Designing a minibinder against peptide methionine sulfoxide reductase

Our target is a protein annotated as peptide methionine sulfoxide reductase, or possibly one domain of it. The site is a face of beta strands and neighboring loops, where exposed aromatic side chains lie among charged ones. Every structure and effect we will discuss is computed, and none comes from a binding measurement.

Here is the target: MPGTMTAGGKTLPSIQATFEDALAKLPDGDIDGHFGNRPWGVTVKRSEDGKRIWLYGEELSGTDIVSFNLYRLAGPGPILKPCEMSSAKVIEFVLGFVPSTAKAASRP

And here is our starting binder, 70 residues long: GLKEYLERKFLELVEKKGMSPTRAKYYLIGEAIFDAQEADPDMSEEEYDRLRELLKPIMREITEEYLARQ

Folding the sequences together gives this model.
Amino acid sequence: MPGTMTAGGKTLPSIQATFEDALAKLPDGDIDGHFGNRPWGVTVKRSEDGKRIWLYGEELSGTDIVSFNLYRLAGPGPILKPCEMSSAKVIEFVLGFVPSTAKAASRP
Amino acid sequence: GLKEYLERKFLELVEKKGMSPTRAKYYLIGEAIFDAQEADPDMSEEEYDRLRELLKPIMREITEEYLARQ
């Protein structure tokens, strides 16, 4: 898949597509699961048109967190805005987070 | 104002839902950006960035004041 690398961004084709695919598979609302074999709780909100996403996650057995907004404006691709943390951190989290149950039935 | 609104939401998360103050700060910044985008989807990237930079010190202040009272 063709793609681009932008200044200040990590917009590589395979990483971006994999990240967006993994994020799209998460249900809205509160999700329990694991990252790095540790339990995490995640909250996901999406706009109805799918252009805006907010994700917040917290490590249940420790102090770590992830938080980011993702939105699409006019331009070549989505804009990822982590909250006081690196893009790499939030991308790695989404790629590695495993929900504890099968995808929630509320999102068939 | 904005700080008083955010402080009310912060206290709900911390005192009613048991969220740590640091976590409530991160939660509210992300949620407020999302809610602002829903209310005004025509905001430019620069306007969203400015809002995020406004929210950060407000939430930091709220969190620090709360922790100082503990």

The binder's second helix lies across the strands, presenting Arg23, Tyr26, Tyr27, Gly30, Glu31, Phe34, Gln37 and Glu38, among others. Its third helix reaches the target's Tyr71, Lys81 and Glu84. Each candidate is made from the best design so far and compared with it.

We begin with R23M, early in the second helix. Following this change, the binder is predicted to bind less tightly. Arg23 forms a salt bridge with target Glu58 and hydrogen bonds to the backbone of target Glu59 and Gly62. Methionine still rests against the target's Glu58 and Ile65, and adds Thr63, but makes none of those polar links. Packing alone seems a poor substitute, and we keep the starting design.

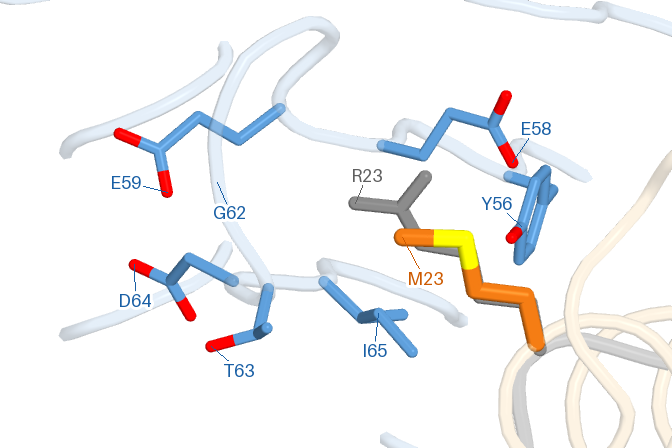
R23M, with the old side chain in gray, the new one in orange, and target residues including Glu58, Glu59, Gly62 and Ile65 in blue. Each close-up shows one of several predicted models, with close polar atoms joined by dashes; some don't hold up in repeat predictions, and the text doesn't count them.

Next comes R23K. Judged against the starting design, its predicted hold on the target is firmer. Lysine keeps the backbone hydrogen bonds and lies along the target's Glu58, Thr63 and Ile65, while binder Met19 gains a contact with target Tyr56. Both lysine and methionine give up the salt bridge, so the difference between them may be a charged tip that donates hydrogen bonds to the backbone. We carry R23K forward.

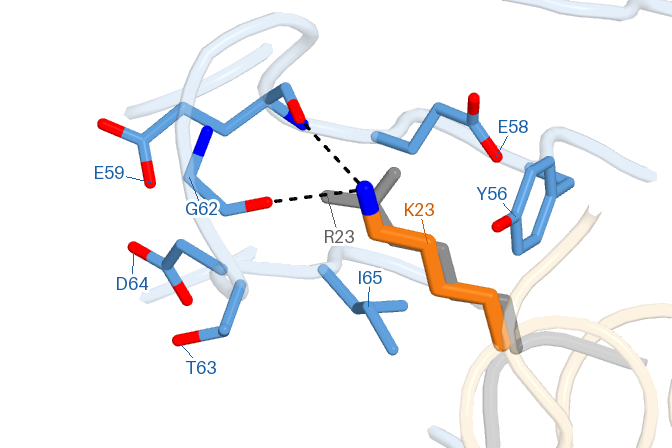
R23K beside target Glu58, Glu59, Gly62, Thr63 and Ile65.

One helical turn along, Y27L is predicted to make a far poorer binder than the best design so far. Tyr27 spreads its ring over the target's Thr43, Trp54 and Tyr56, whereas leucine reaches only Trp54. This patch probably needs a broad, flat partner, which a branched aliphatic side chain cannot provide. Tyrosine stays.

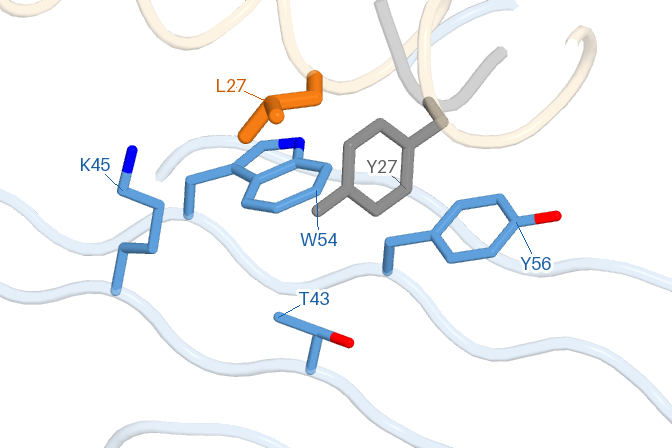
Y27L with target Thr43, Trp54 and Tyr56.

Now take Q37L+E38D, toward the far end of that helix: the prediction is a large step backward. Leucine keeps glutamine's contact with target Arg52 and adds target Tyr71. Aspartate preserves the salt bridge to that arginine but, being shorter than glutamate, no longer touches target Ser47. The binder also shifts, and its Lys23 loses the hydrogen bond to target Glu59. We cannot assign the loss to either change, and neither is kept.

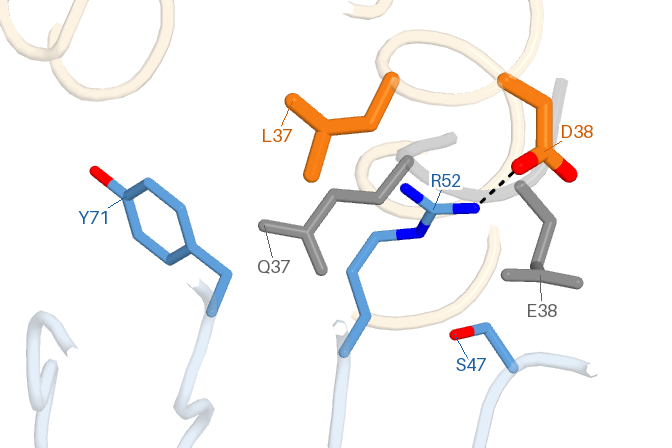
Q37L+E38D near target Ser47, Arg52 and Tyr71.

Following F34A, the binder is expected to bind far less tightly. Phe34, on the second helix, nestles among the target's Lys45, Arg46, Arg52, Ile53 and Trp54. The long hydrocarbon stems of lysine and arginine can make good walls around a ring. With only a methyl group left, the binder has no reliable predicted placement, which suggests that the ring is an anchor. We retain it.

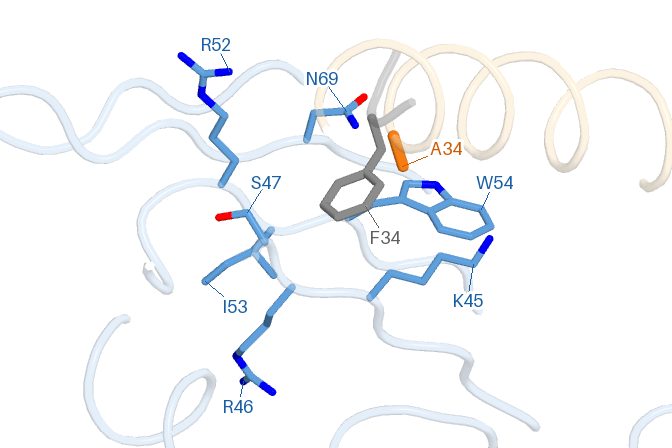
F34A amid target Lys45, Arg46, Arg52, Ile53 and Trp54.

With G30H+E38W, the modelled hold is far looser than that of the best design so far. Gly30 hydrogen bonds through its backbone to target Asn69. Histidine also bonds to Asn69 and leans on target Trp54, but the binder moves, perhaps to accommodate a side chain where there was none. Tryptophan at 38 finds no stable partner, giving up the target's Ser47 and the salt bridge to its Arg52. Either change could be responsible, and both are dropped.

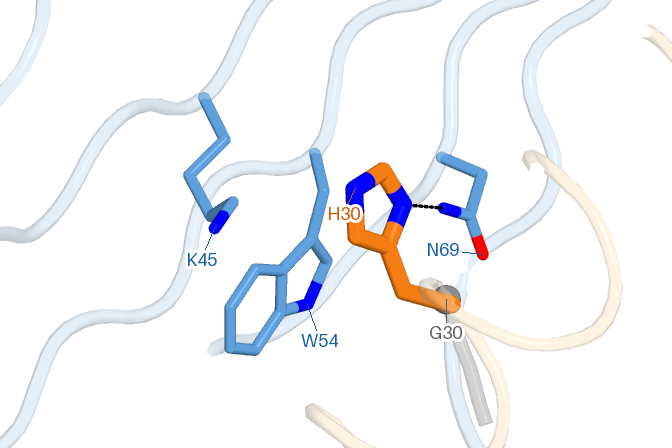
G30H near target Lys45, Trp54 and Asn69, with the old binder laid onto the new pose.

On the third helix, D49Y is predicted to leave us with a much poorer binder. Asp49 forms a salt bridge with target Lys81. Tyrosine offers that lysine a hydrogen bond and touches target Pro2, while binder Glu45 loses contact with target Ile79. The likely lesson is that a bulky, neutral side chain does not replace the charge pair, so aspartate remains.

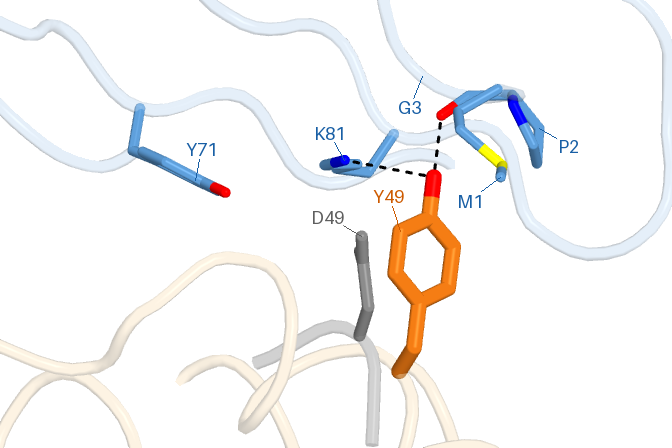
D49Y with target Pro2, Tyr71 and Lys81.

Our next candidate is F34R, and the computed result is a large regression. As with alanine, no dependable binding arrangement emerges, so we have no new contacts to inspect. Arginine has plenty of size, but it removes the aromatic ring and would bring a positive charge close to the target's Lys45 and Arg52, a plausible source of repulsion. We set it aside.

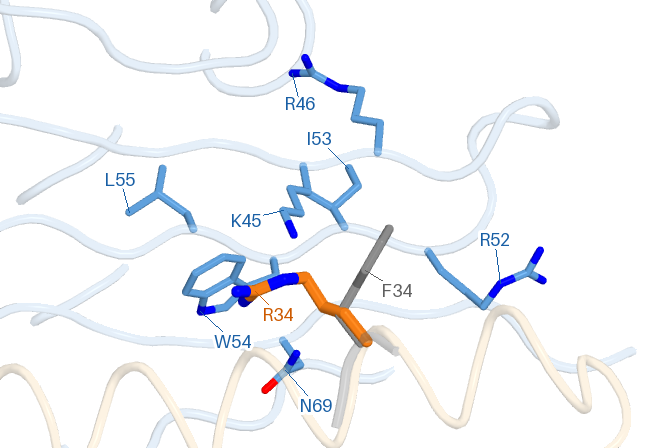
F34R near target Lys45, Arg52 and Trp54, with the variant laid onto the earlier design's pose.

Following Q37M, the binder is predicted to bind about as tightly as the best design so far. Glutamine lies against target Arg52, while methionine lies against target Tyr71. The binder shifts, and its Lys23 trades contacts with the target's Glu58 and Glu59 for Thr43 and Trp54. These exchanges may roughly cancel, so a shift need not be costly in itself. With nothing gained, we keep glutamine.

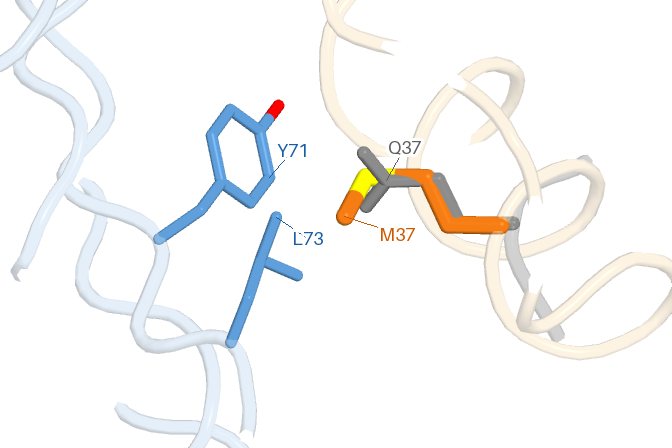
Q37M beside target Tyr71 and Leu73, with the old binder laid onto the new pose.

For Y27I+I33V, the predicted grip on the target is much looser. Isoleucine at 27 keeps target Trp54 but loses Thr43 and Tyr56, and valine at 33 only grazes target Asn69, on which Ile33 rested. Binder Lys23 also loses its hydrogen bonds to the target backbone. The resemblance to Y27L makes the missing ring a reasonable suspect, though this pair does not isolate it. Neither change goes forward.

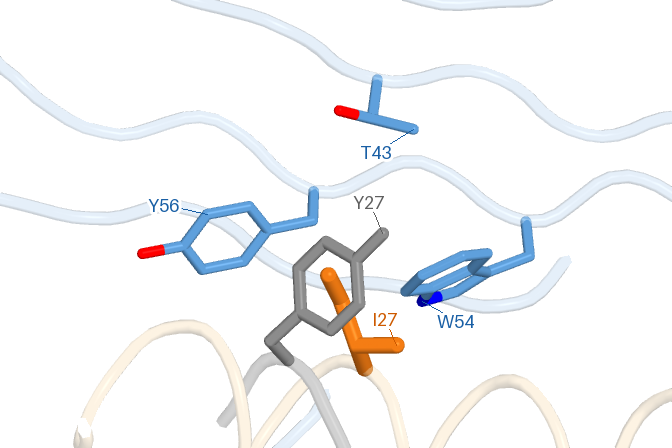
Y27I with target Thr43, Trp54 and Tyr56.

K23H+E38K is predicted to make a far poorer binder. Histidine hydrogen bonds to target Glu58, but lacks lysine's links to the backbone of target Glu59 and Gly62, perhaps for want of reach. At 38, the charge reversal replaces a salt bridge to target Arg52 with a glancing contact between like charges. Polar links are lost at both ends of the helix, and we discard the pair without knowing which matters more.

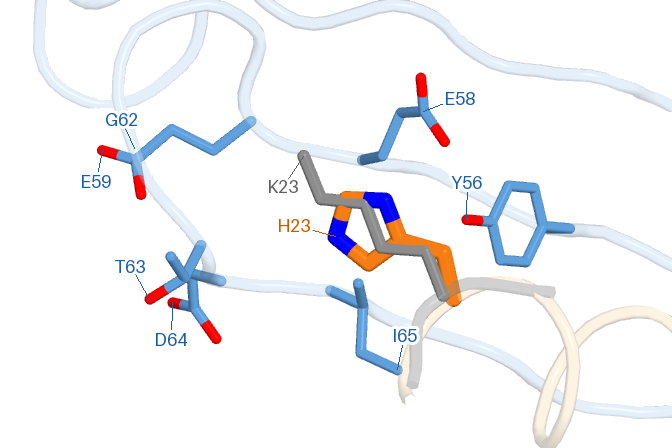
K23H beside target Glu58, Glu59, Gly62 and Ile65.

Then we have Y27W: a large predicted setback. Tryptophan touches the same target residues as tyrosine, namely Thr43, Trp54 and Tyr56, so the contacts at this position do not explain the result. Nearby, binder Lys23 gains a salt bridge to target Glu58 but loses its links to Gly62 and Thr63. The larger ring may disturb the local fit. We stay with tyrosine.

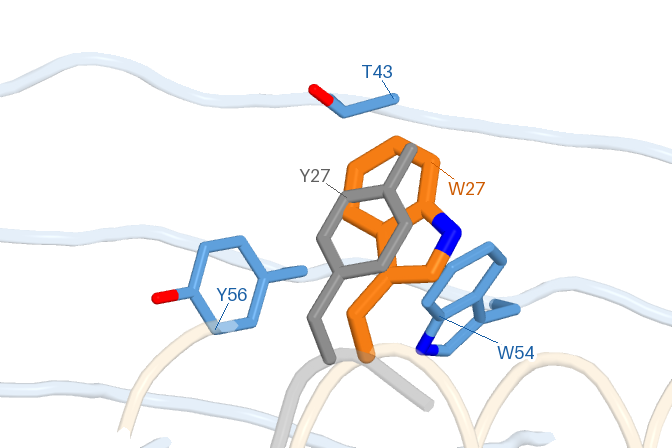
Y27W against target Thr43, Trp54 and Tyr56.

Following M19K, in the loop before the second helix, the binder is expected to bind more tightly. Methionine rests on target Tyr56, whereas lysine forms a salt bridge with target Glu58. Recall that this glutamate lost its salt bridge when binder Arg23 became lysine. Now Lys19 can apparently pair with the charge while Lys23 serves the target backbone. The binder's own Arg52 also gains a hydrogen bond to the backbone of target Lys81. M19K joins R23K in the best design so far.

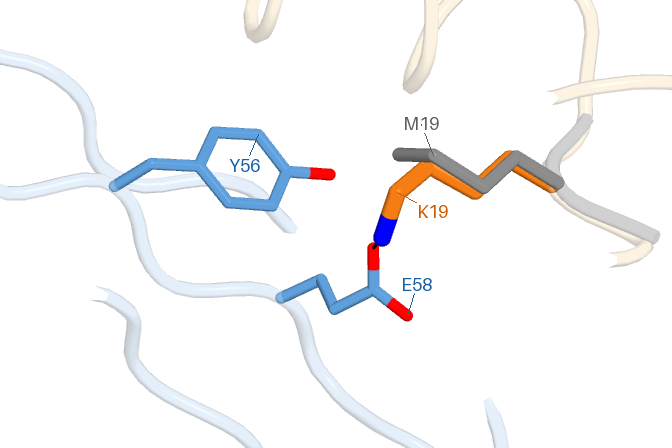
M19K near target Tyr56 and Glu58.

Judged against that design, K56I has a predicted hold that is neither firmer nor looser. Either side chain at this third-helix position rests against target Glu84. Around that glutamate, binder Arg60 gains a salt bridge and binder Tyr26 loses a hydrogen bond. Lys56 has no salt bridge to lose here, which may be why its charge is dispensable. The change is not adopted.

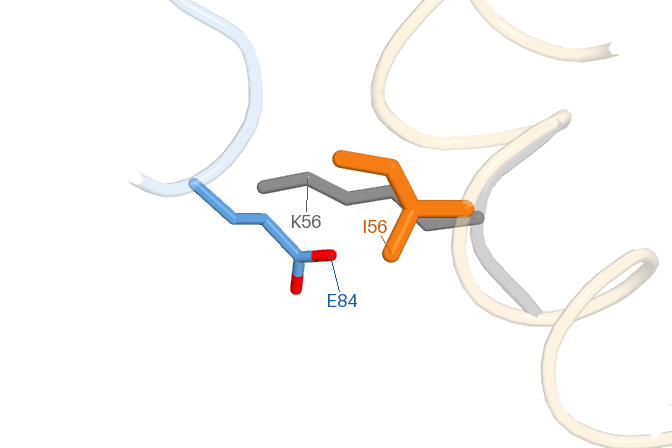
K56I beside target Glu84.

Back in the loop, S20T is predicted to leave binding essentially unchanged. Neither serine nor threonine makes a lasting contact with the target, so the added methyl group presumably has little to act on. Binder Arg52 loses its hydrogen bond to the backbone of target Lys81 at no evident cost. Serine stays.

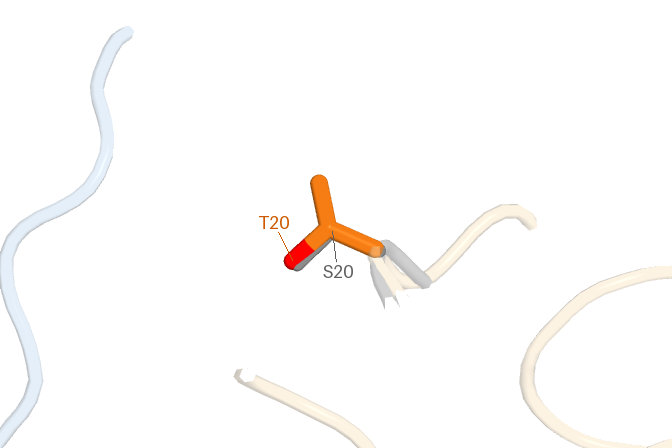
S20T, with no target residue close enough to be drawn.

For K19H+F34W, the computed outcome is a large regression. Histidine gives up the salt bridge and only brushes the target's Tyr56 and Glu58. Tryptophan keeps all of phenylalanine's partners and adds target Ser47, but binder Gly30 loses its bond to target Asn69, and binder Tyr27 comes away from target Thr43. The lost charge, the extra bulk or both could be at fault, and we keep neither change.

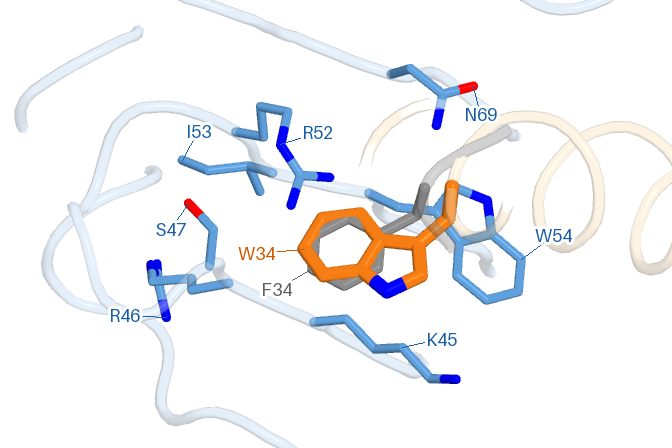
F34W amid target Lys45, Ser47, Arg52, Trp54 and Asn69.

Following Y27N, the binder is predicted to bind far less tightly. Asparagine still touches the target's Trp54 and Tyr56, but misses Thr43, and a small polar amide offers aromatic neighbors much less surface than a ring does. Together with the leucine and tryptophan results, this suggests a preference for tyrosine's particular size and shape, so we leave it in place.

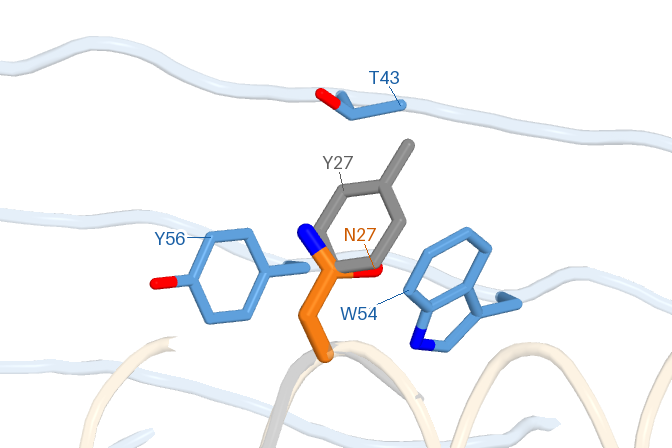
Y27N with target Thr43, Trp54 and Tyr56.

With T22I+R52Q, the modelled hold is firmer than that of the best design so far. Position 22, at the start of the second helix, only skims target Ile65 with either side chain. On the third helix, binder Arg52 touches target Lys81 and bonds to its backbone, whereas glutamine just brushes the target's Pro82 and Cys83. Binder Arg60 gains a salt bridge to target Glu84, but it did that with K56I too, without benefit, so the contacts offer no clear explanation. Isoleucine may favor the helix, or removing a positive charge near target Lys81 may help. We carry both changes forward together.

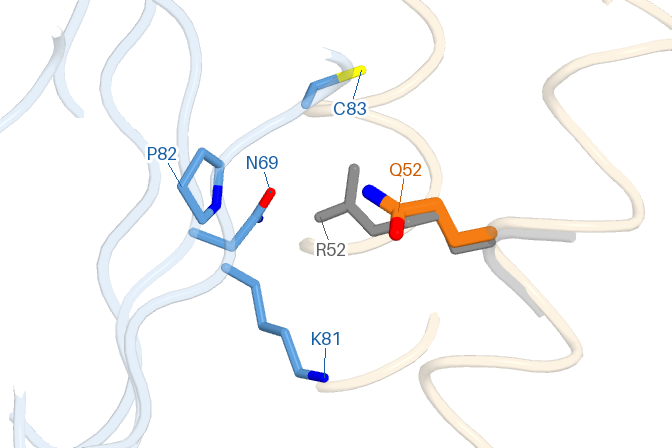
R52Q near target Asn69, Lys81, Pro82 and Cys83.

Against this updated design, F34T is predicted to give a poorer binder. Threonine retains the target's Lys45 and Trp54 and hydrogen bonds to its Asn69, but no longer reaches Arg46, Arg52 or Ile53 there. Target Lys45 swaps its salt bridge with binder Glu31 for bridges with Asp35 and Glu38, and binder Gly30 loses its hydrogen bond. The new polar links apparently fall short of replacing the ring, and phenylalanine stays.

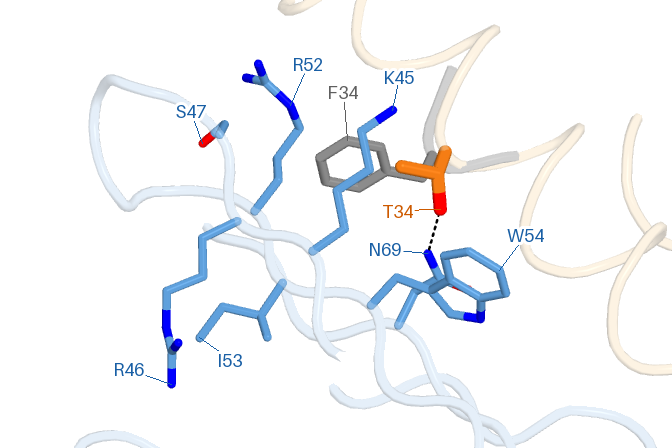
F34T amid target Lys45, Arg52, Trp54 and Asn69.

The best design overall therefore carries M19K+T22I+R23K+R52Q. It is predicted to bind far better than the starting design, and its interface is modelled with confidence.

Its sequence is: GLKEYLERKFLELVEKKGKSPIKAKYYLIGEAIFDAQEADPDMSEEEYDRLQELLKPIMREITEEYLARQ

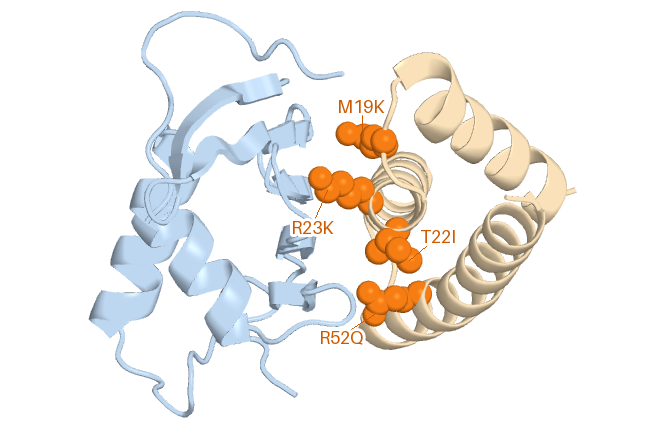
The final complex, with the target in pale blue, the binder in pale orange, and the side chains changed by M19K+T22I+R23K+R52Q as orange spheres.

So what does this target want from a binder? The predictions favor a helix bearing two well-fitted rings: tyrosine at 27 over the target's Thr43, Trp54 and Tyr56, and phenylalanine at 34 among the target's Lys45, Arg52 and Trp54. Glycine at 30 lies between them, though its only replacement came alongside another change. At one end, they favor lysine at 23 to bond with the target backbone and lysine at 19 to pair with target Glu58. Elsewhere they favor acids facing the target's positive charges: aspartate at 49 for Lys81 and, judging only from paired changes, glutamate at 38 for Arg52. Isoleucine at 22 and glutamine at 52 of the binder are favored as a pair, while the single changes at 20, 37 and 56 make little difference. Above all, the predictions advise against shrinking, enlarging or charging the anchoring rings, and against trading the polar links at 23 and 49 for extra nonpolar surface.